# Mutating an antibody Fv against a molybdopterin synthase sulfur carrier subunit

The target is the molybdopterin synthase sulfur carrier subunit from Betaproteobacteria: MPKINLRLFALLREQTGVDRESLQTSAQSVAALRAELVQRGGAWASLQESARFKAAINQTLAGEDHAIQDGDEVAFFPPVTGG

The starting Fv is: VH: QVQLKQSGPGLVQPSQSLSITCTVSGFSLTSFWVHWVRQSPGKGLEWLGVILTDGFAIYNTPFTSRLSINKDNSKSQVFFKMNSLQSNDTAIYYCARPDDETDESFGYWGQGTLVTVSA VL: DILLTQSPVILSVSPGERVSFSCRASQSIGNNLHWYQQRTNGSPRLLIKYASQSVSGIPSRFSGSGSGTDFTLSINSVESEDIADYYCQQADGPPATFGAGTKLELK

Computed backbone of the complex, before any changes:
Amino acid sequence: MPKINLRLFALLREQTGVDRESLQTSAQSVAALRAELVQRGGAWASLQESARFKAAINQTLAGEDHAIQDGDEVAFFPPVTGG
Amino acid sequence: QVQLKQSGPGLVQPSQSLSITCTVSGFSLTSFWVHWVRQSPGKGLEWLGVILTDGFAIYNTPFTSRLSINKDNSKSQVFFKMNSLQSNDTAIYYCARPDDETDESFGYWGQGTLVTVSA
Amino acid sequence: DILLTQSPVILSVSPGERVSFSCRASQSIGNNLHWYQQRTNGSPRLLIKYASQSVSGIPSRFSGSGSGTDFTLSINSVESEDIADYYCQQADGPPATFGAGTKLELK
Repeated sequence: MPKINLRLFALLREQTGVDRESLQTSAQSVAALRAELVQRGGAWASLQESARFKAAINQTLAGEDHAIQDGDEVAFFPPVTGG
Repeated sequence: QVQLKQSGPGLVQPSQSLSITCTVSGFSLTSFWVHWVRQSPGKGLEWLGVILTDGFAIYNTPFTSRLSINKDNSKSQVFFKMNSLQSNDTAIYYCARPDDETDESFGYWGQGTLVTVSA
Repeated sequence: DILLTQSPVILSVSPGERVSFSCRASQSIGNNLHWYQQRTNGSPRLLIKYASQSVSGIPSRFSGSGSGTDFTLSINSVESEDIADYYCQQADGPPATFGAGTKLELK
């Protein structure tokens, strides 16, 4: 199973309590990973709003269809300032 | 008054690196993201990347391998560096700030830095 | 990438006339569409944000409308200072993208 490095920023980091996380996942895309994380419940459910919470893979903007590979750094962040 | 002032004109040398400093005033780099956009004859206005308030940078796919954005909050400076320039990188390069803290529009722009890369 | 198609390429109008600029998105972007003016040798200037919201310092003759895929910028009475290129920009789907622009000329 691929192992990825999850990064959260700003409000997402504060609300979930997670800055960095190493995660084994069978998710093959940003959309699939988002859905997996939403299943955790609580503050993670906000990730369901994909228009609001954008993703990047290895510091490159990634759409919902973007593939996830072993060793990827996957970041989720709120729009604009992330205050 | 919000201002973004960019360093002077870029050099005209193929395969060289481009460095632009965007010095900001009237707002804090801890409160606003700063974006980079270029305007070229071939592709028009093109978003290049952004640096987040905590210093994490995110790049548009074509530029990830050769673009680096950093900043120094205490100096109010954002640093743009792009390596391996080619002739199709000839463009005016802008730094820009959102109109408001929650906006996804570009309300404030630097004056632009003309970069010409000869073939 | 979300493609923004602006039409027409050039608008030629007389002073005082109403003019409309069209921007069409390749997929729905809700209201996440913003309009800019760029005069010769100038930086882009934000005119309208989120399809129809006013921006501080922008003359009231500028207005915007539309949602989804079809958006319009209007100037209700064109002035000579409005000679410029006009661009739309979306931020709904990464990366942010811009249209190719519409040039406004006076007859």

Numbering runs sequentially along each chain; antibody residues are marked VH or VL, and unmarked residues belong to the target. The site comprises a largely hydrophobic patch around F9, A56, A75 and F77, a loop running through Q59, T60 and L61, and the C-terminal tail from P78 to G83. At the start, CDR-H2 lies across the patch and pairs its backbone with the loop, CDR-H1 and CDR-H3 meet the tail, and CDR-L3 reaches K54 and L61. All structures and binding effects here are computed, and none has been measured.

1. VH D103T replaces a CDR-H3 aspartate that only grazes target V80. The mutation is predicted to be harmless but no help, so the starting design remains the running best. Threonine makes the same glancing contact, suggesting that the charge matters little here.

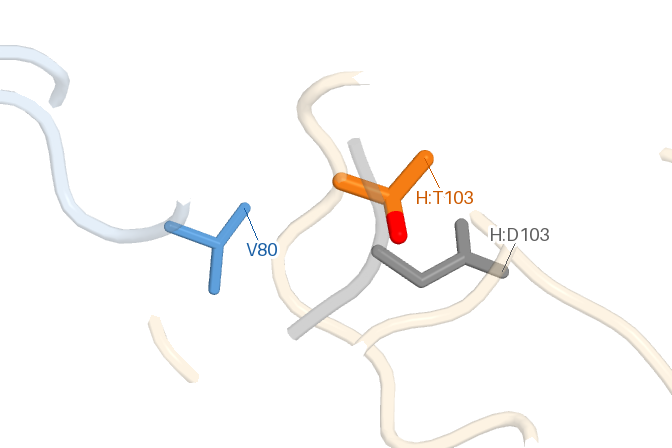
VH D103T beside target V80, with the old side chain in gray, the new one in orange and the target in blue. Each close-up shows one of several predicted models, with close polar atoms joined by dashes; a bond that most other predictions lack is treated as absent in the text.

2. In VH T53N/I58N/P98I, the isoleucine being replaced rests against target A56, L61 and F77, while the threonine just brushes T81 and the proline has no lasting contact. The variant underperforms badly in silico and is dropped. It cannot be placed reliably on the target. A polar amide against that hydrophobic surface is a plausible cause, though losing the proline could also reshape CDR-H3.

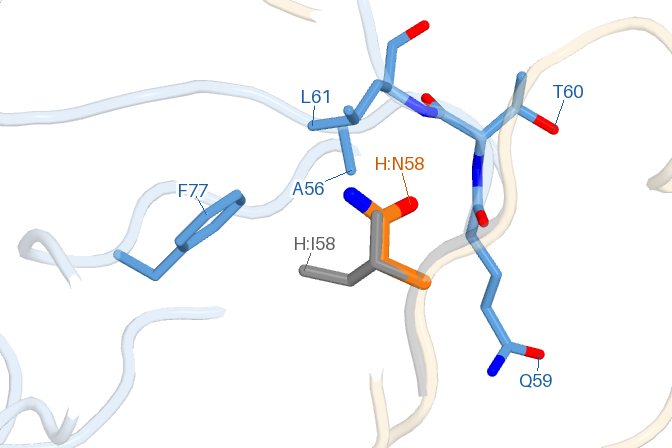
VH I58N, laid onto the earlier design's pose, with target A56, Q59, T60, L61 and F77.

3. VH D100Y/E101K removes neighboring acids from CDR-H3. The aspartate has no steady partner, whereas the glutamate lies against target T81 and hydrogen-bonds to it through the backbone. The pair is predicted to be tolerated, without displacing the running best. Both new residues merely skim T81, so those hydrogen bonds appear either dispensable or compensated.

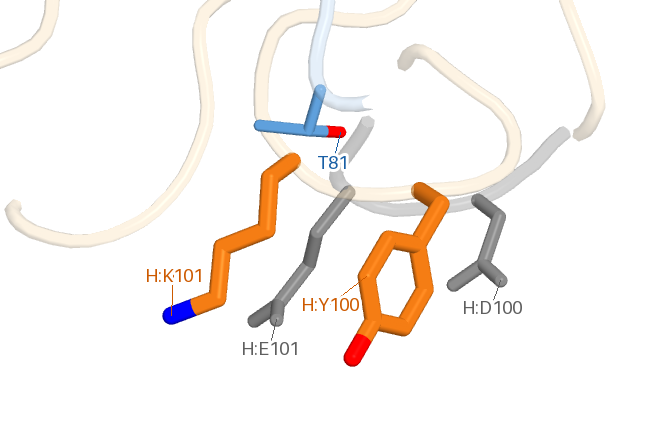
VH D100Y/E101K with target T81.

4. VL A96D puts a charge on a CDR-L3 position that makes no consistent target contact. It is expected neither to help nor to hurt, and is not kept. The aspartate finds no partner either, which probably explains the indifference.

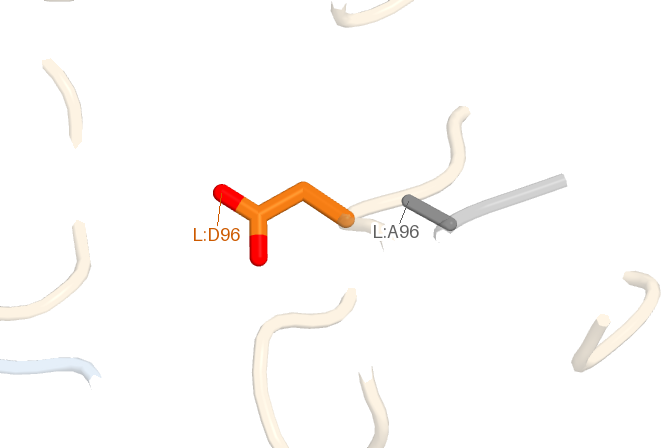
VL A96D, with no target residue close enough to be drawn.

5. VH D54E/I58V makes conservative changes in CDR-H2, where the aspartate touches target F9 and forms a salt bridge with R13, and the isoleucine covers A56, L61 and F77. This variant outperforms the start in silico and becomes the running best. Glutamate keeps the aspartate's contacts and adds a hydrogen bond to the A10 backbone, while valine retains the isoleucine's partners. The longer reach of glutamate may supply the gain, but an easier fit for valine could contribute too.

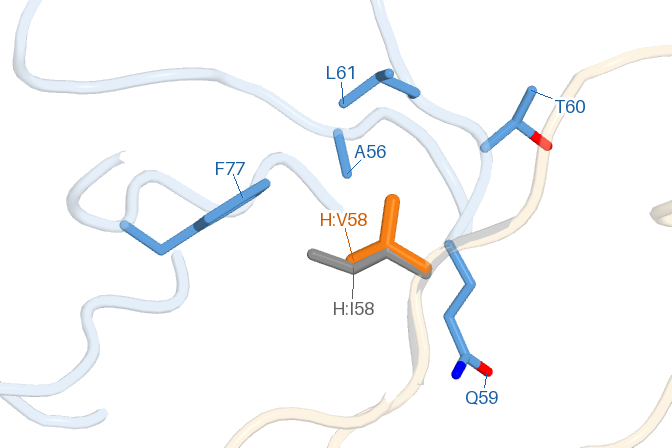
VH I58V with target A56, Q59, T60, L61 and F77.

6. VH F32H/F56Q/E104Q alters each heavy-chain CDR. VH F32 hardly reaches target T81, VH F56 sits against F9, Q59, E73 and A75, and VH E104 leans on P79. The combination is predicted to be severely damaging and is discarded. No dependable binding mode emerges. Loss of the well-packed VH F56 ring is the likeliest reason, although this variant does not isolate it.

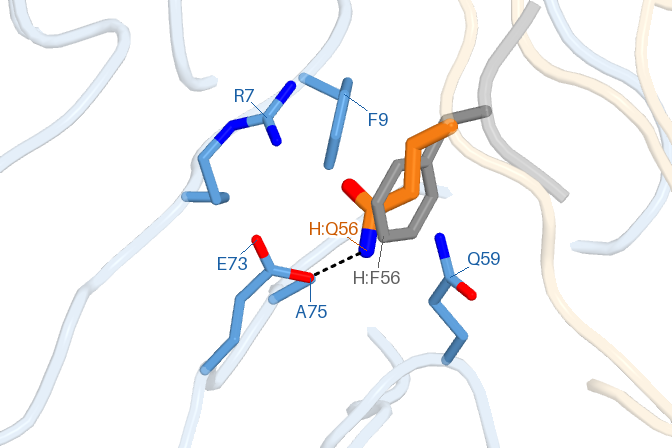
VH F56Q with target R7, F9, Q59, E73 and A75.

7. VH F32Y adds a hydroxyl to the ring at the fringe of target T81. The computed outcome is essentially unchanged, and the running best stands. Tyrosine is just as peripheral, apparently finding no use for its hydroxyl on the target.

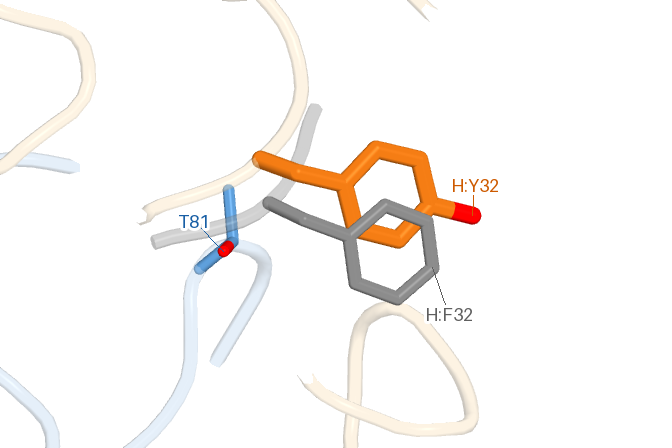
VH F32Y with target T81.

8. VH T102W comes together with VL D92K. The threonine lightly touches target V80 and T81, and the aspartate's backbone hydrogen-bonds to K54. The pair is expected to hurt and is left behind. Tryptophan now lies against V80 and G82, and the K54 bond survives, so the contacts do not explain the loss. Repulsion between the new lysine and K54, or too much bulk beside the tail, might be responsible.

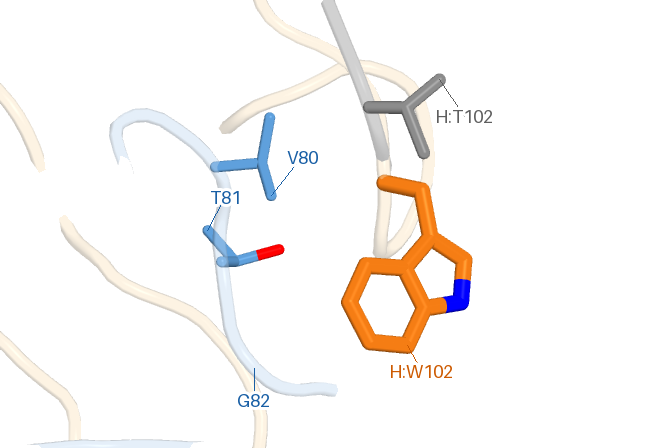
VH T102W with target V80, T81 and G82.

9. VH F56G, on its own, removes the side chain that contacts target F9, Q59, E73 and A75. It is predicted to be very harmful and is rejected. The Fv no longer settles into a credible position. This points to the ring as an anchor, though glycine may also loosen CDR-H2.

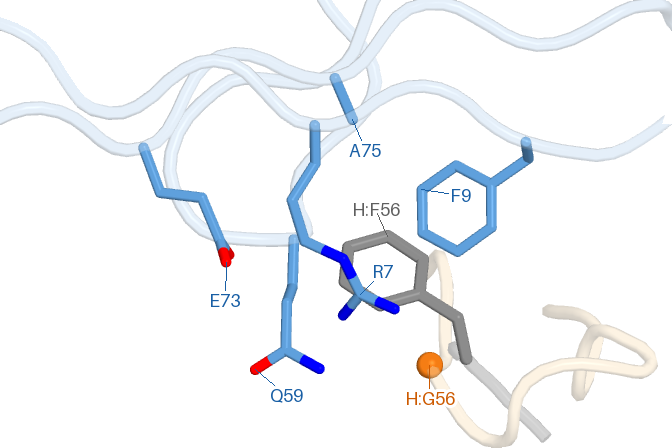
VH F56G with target R7, F9, Q59, E73 and A75.

10. VH F56R/V58S/E101R replaces that same ring, the valine on target A56, L61 and F77, and the glutamate whose backbone pairs with T81. In silico it underperforms the running best by a wide margin and is set aside. Its placement is too uncertain to assign contacts. Putting charged and polar groups over the hydrophobic patch probably costs the most, but the mutations cannot be separated.

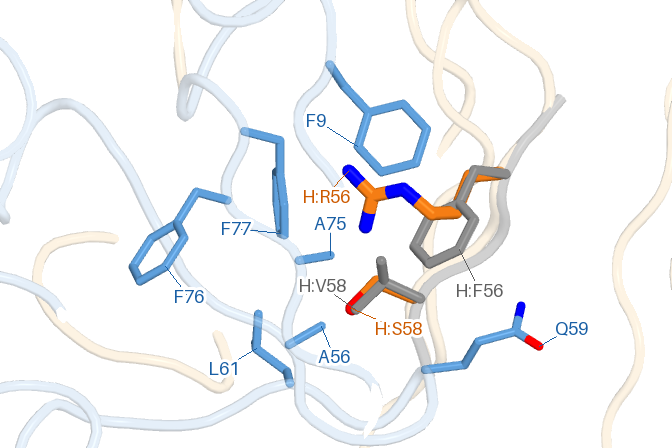
VH F56R/V58S, laid onto the earlier design's pose, with target F9, A56, Q59, L61, A75, F76 and F77.

11. VH L52I/V58N changes a leucine nestled against target F9 and F77, along with the valine on A56, L61 and F77. These mutations are expected to hurt greatly, and neither is kept. Again there is no trustworthy complex. Every variant with a polar residue at VH 58 has now fared poorly, which suggests a need for hydrophobic packing, although isoleucine's branching at VH 52 could also interfere.

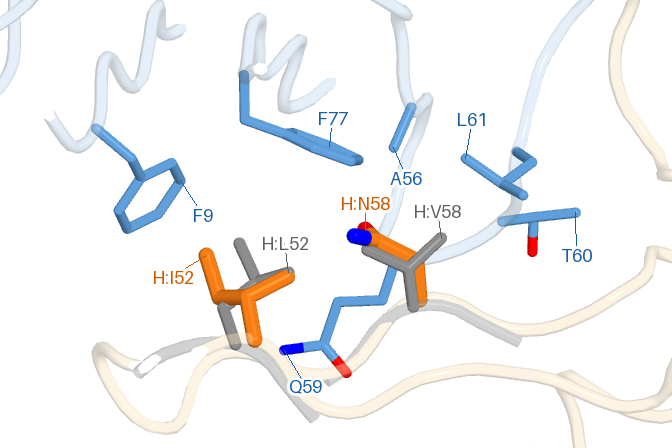
VH L52I/V58N with target F9, A56, Q59, T60, L61 and F77.

12. VH F32L/E54Y/F56Y exchanges the ring near target T81, the glutamate engaging F9, A10 and R13, and the ring on F9, Q59, E73 and A75. The set is predicted to be tolerated, with no advantage, and is not carried forward. VH L32 stays marginal. VH Y54 contacts F9 and R13 and hydrogen-bonds to R13, giving up the salt bridge and the A10 bond. VH Y56 keeps the old packing, reaches R7 and hydrogen-bonds to E73. Elsewhere, VH P98 meets V80 and the VL A91 backbone bonds to K54. Keeping an aromatic ring at VH 56 seems to preserve the interface, while the other gains and losses may cancel.

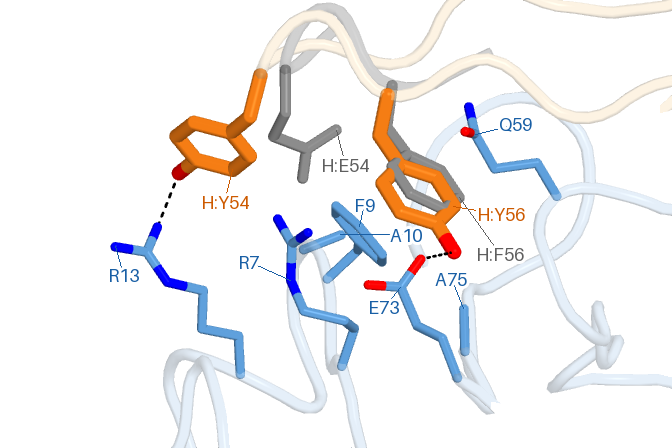
VH E54Y/F56Y with target R7, F9, A10, R13, Q59, E73 and A75.

13. VH W33Y swaps the CDR-H1 tryptophan that lies along target F77, P78, P79, V80 and T81. The mutation is predicted to be strongly advantageous and joins the running best. Tyrosine gives up F77, stays against P79, V80 and T81, and hydrogen-bonds to the P78 backbone. VH F56 also reaches R7, and VH E101 gains a backbone pairing with G82. The smaller ring and its hydroxyl probably let the tail seat better.

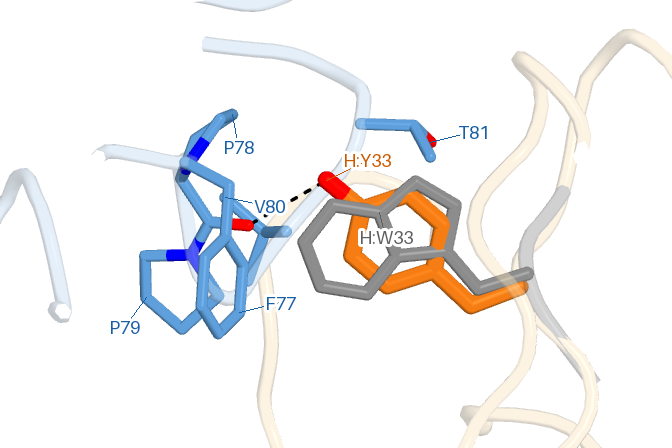
VH W33Y with target F77, P78, P79, V80 and T81.

14. VH V58L/T102I enlarges both the valine on target A56, L61 and F77 and the threonine that now rests on G82. The variant underperforms heavily in silico and is dropped. Leucine keeps the valine's partners and adds Q59, isoleucine contacts V80 instead of G82, and the backbone bond between VH E101 and G82 disappears. Leucine may crowd its niche, or isoleucine may shift the tail; either could account for the decline.

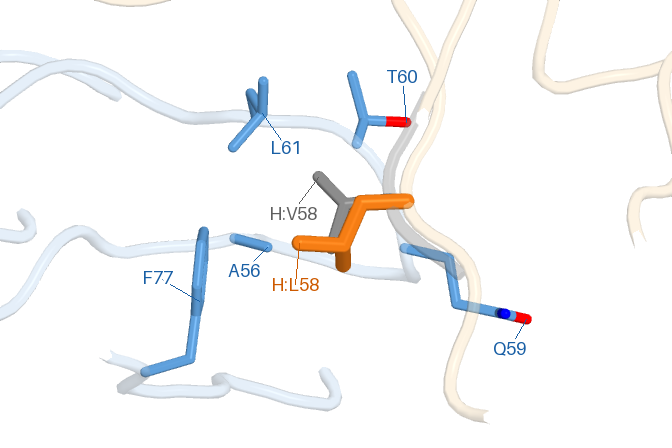
VH V58L with target A56, Q59, T60, L61 and F77.

15. VH F32L/A57G is combined with VL P94I. The phenylalanine grazes target T81, the alanine's backbone hydrogen-bonds to Q59, and the proline touches L61. Together they are predicted to be helpful, and all are carried forward. The VH positions keep their contacts, while VL I94 spreads across K54, L61, A62 and G63. VH T61 loses its contact with T60, and VL D92 its bond to K54. Broader packing by isoleucine is the most visible explanation, though the VH mutations may share the credit.

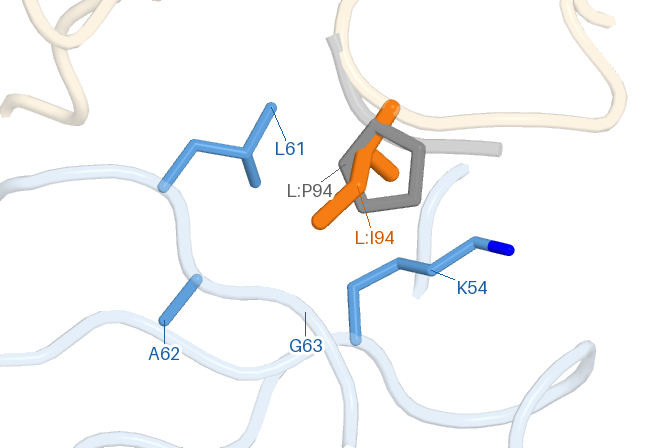
VL P94I with target K54, L61, A62 and G63.

The best design overall carries VH F32L/W33Y/D54E/A57G/I58V and VL P94I. It far outperforms the start in silico, and its interface is modelled with confidence.

Its sequence is: VH: QVQLKQSGPGLVQPSQSLSITCTVSGFSLTSLYVHWVRQSPGKGLEWLGVILTEGFGVYNTPFTSRLSINKDNSKSQVFFKMNSLQSNDTAIYYCARPDDETDESFGYWGQGTLVTVSA VL: DILLTQSPVILSVSPGERVSFSCRASQSIGNNLHWYQQRTNGSPRLLIKYASQSVSGIPSRFSGSGSGTDFTLSINSVESEDIADYYCQQADGIPATFGAGTKLELK

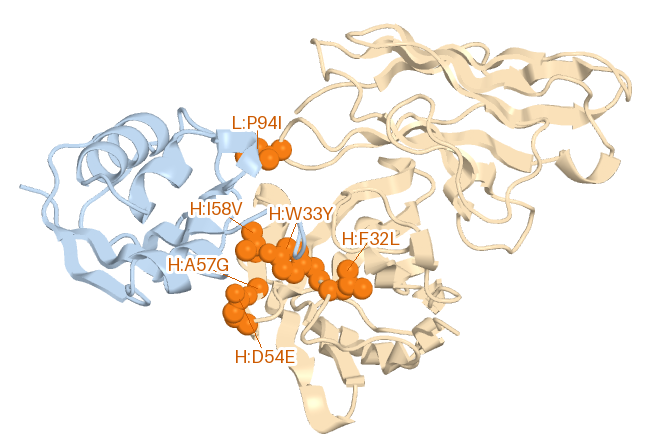
The whole final complex, with the target in pale blue, the Fv in pale orange and the side chains that differ from the start as orange spheres.

For this target, the predictions favor a hydrophobic CDR-H2 over the central patch. That means an aromatic ring at VH 56, phenylalanine or tyrosine, and a compact, beta-branched hydrophobic residue such as valine at VH 58, with VH L52 against F9 and F77. The backbones of VH 57 and VH 59 hold the Q59 loop, and glutamate at VH 54 reaches the A10 backbone, although its R13 salt bridge is absent from the final model.

At the tail, the clearest preference is for tyrosine at VH 33, bonded to the P78 backbone and accompanied by backbone pairing from VH E101. Isoleucine at VL 94 appears to suit the surface around L61, while VH 32, VH 103 and VL 96 accept the substitutions tested singly. The predictions argue most directly against stripping the ring from VH 56. On evidence from combined mutations only, they also disfavor polar residues or leucine at VH 58 and bulkier side chains at VH 102.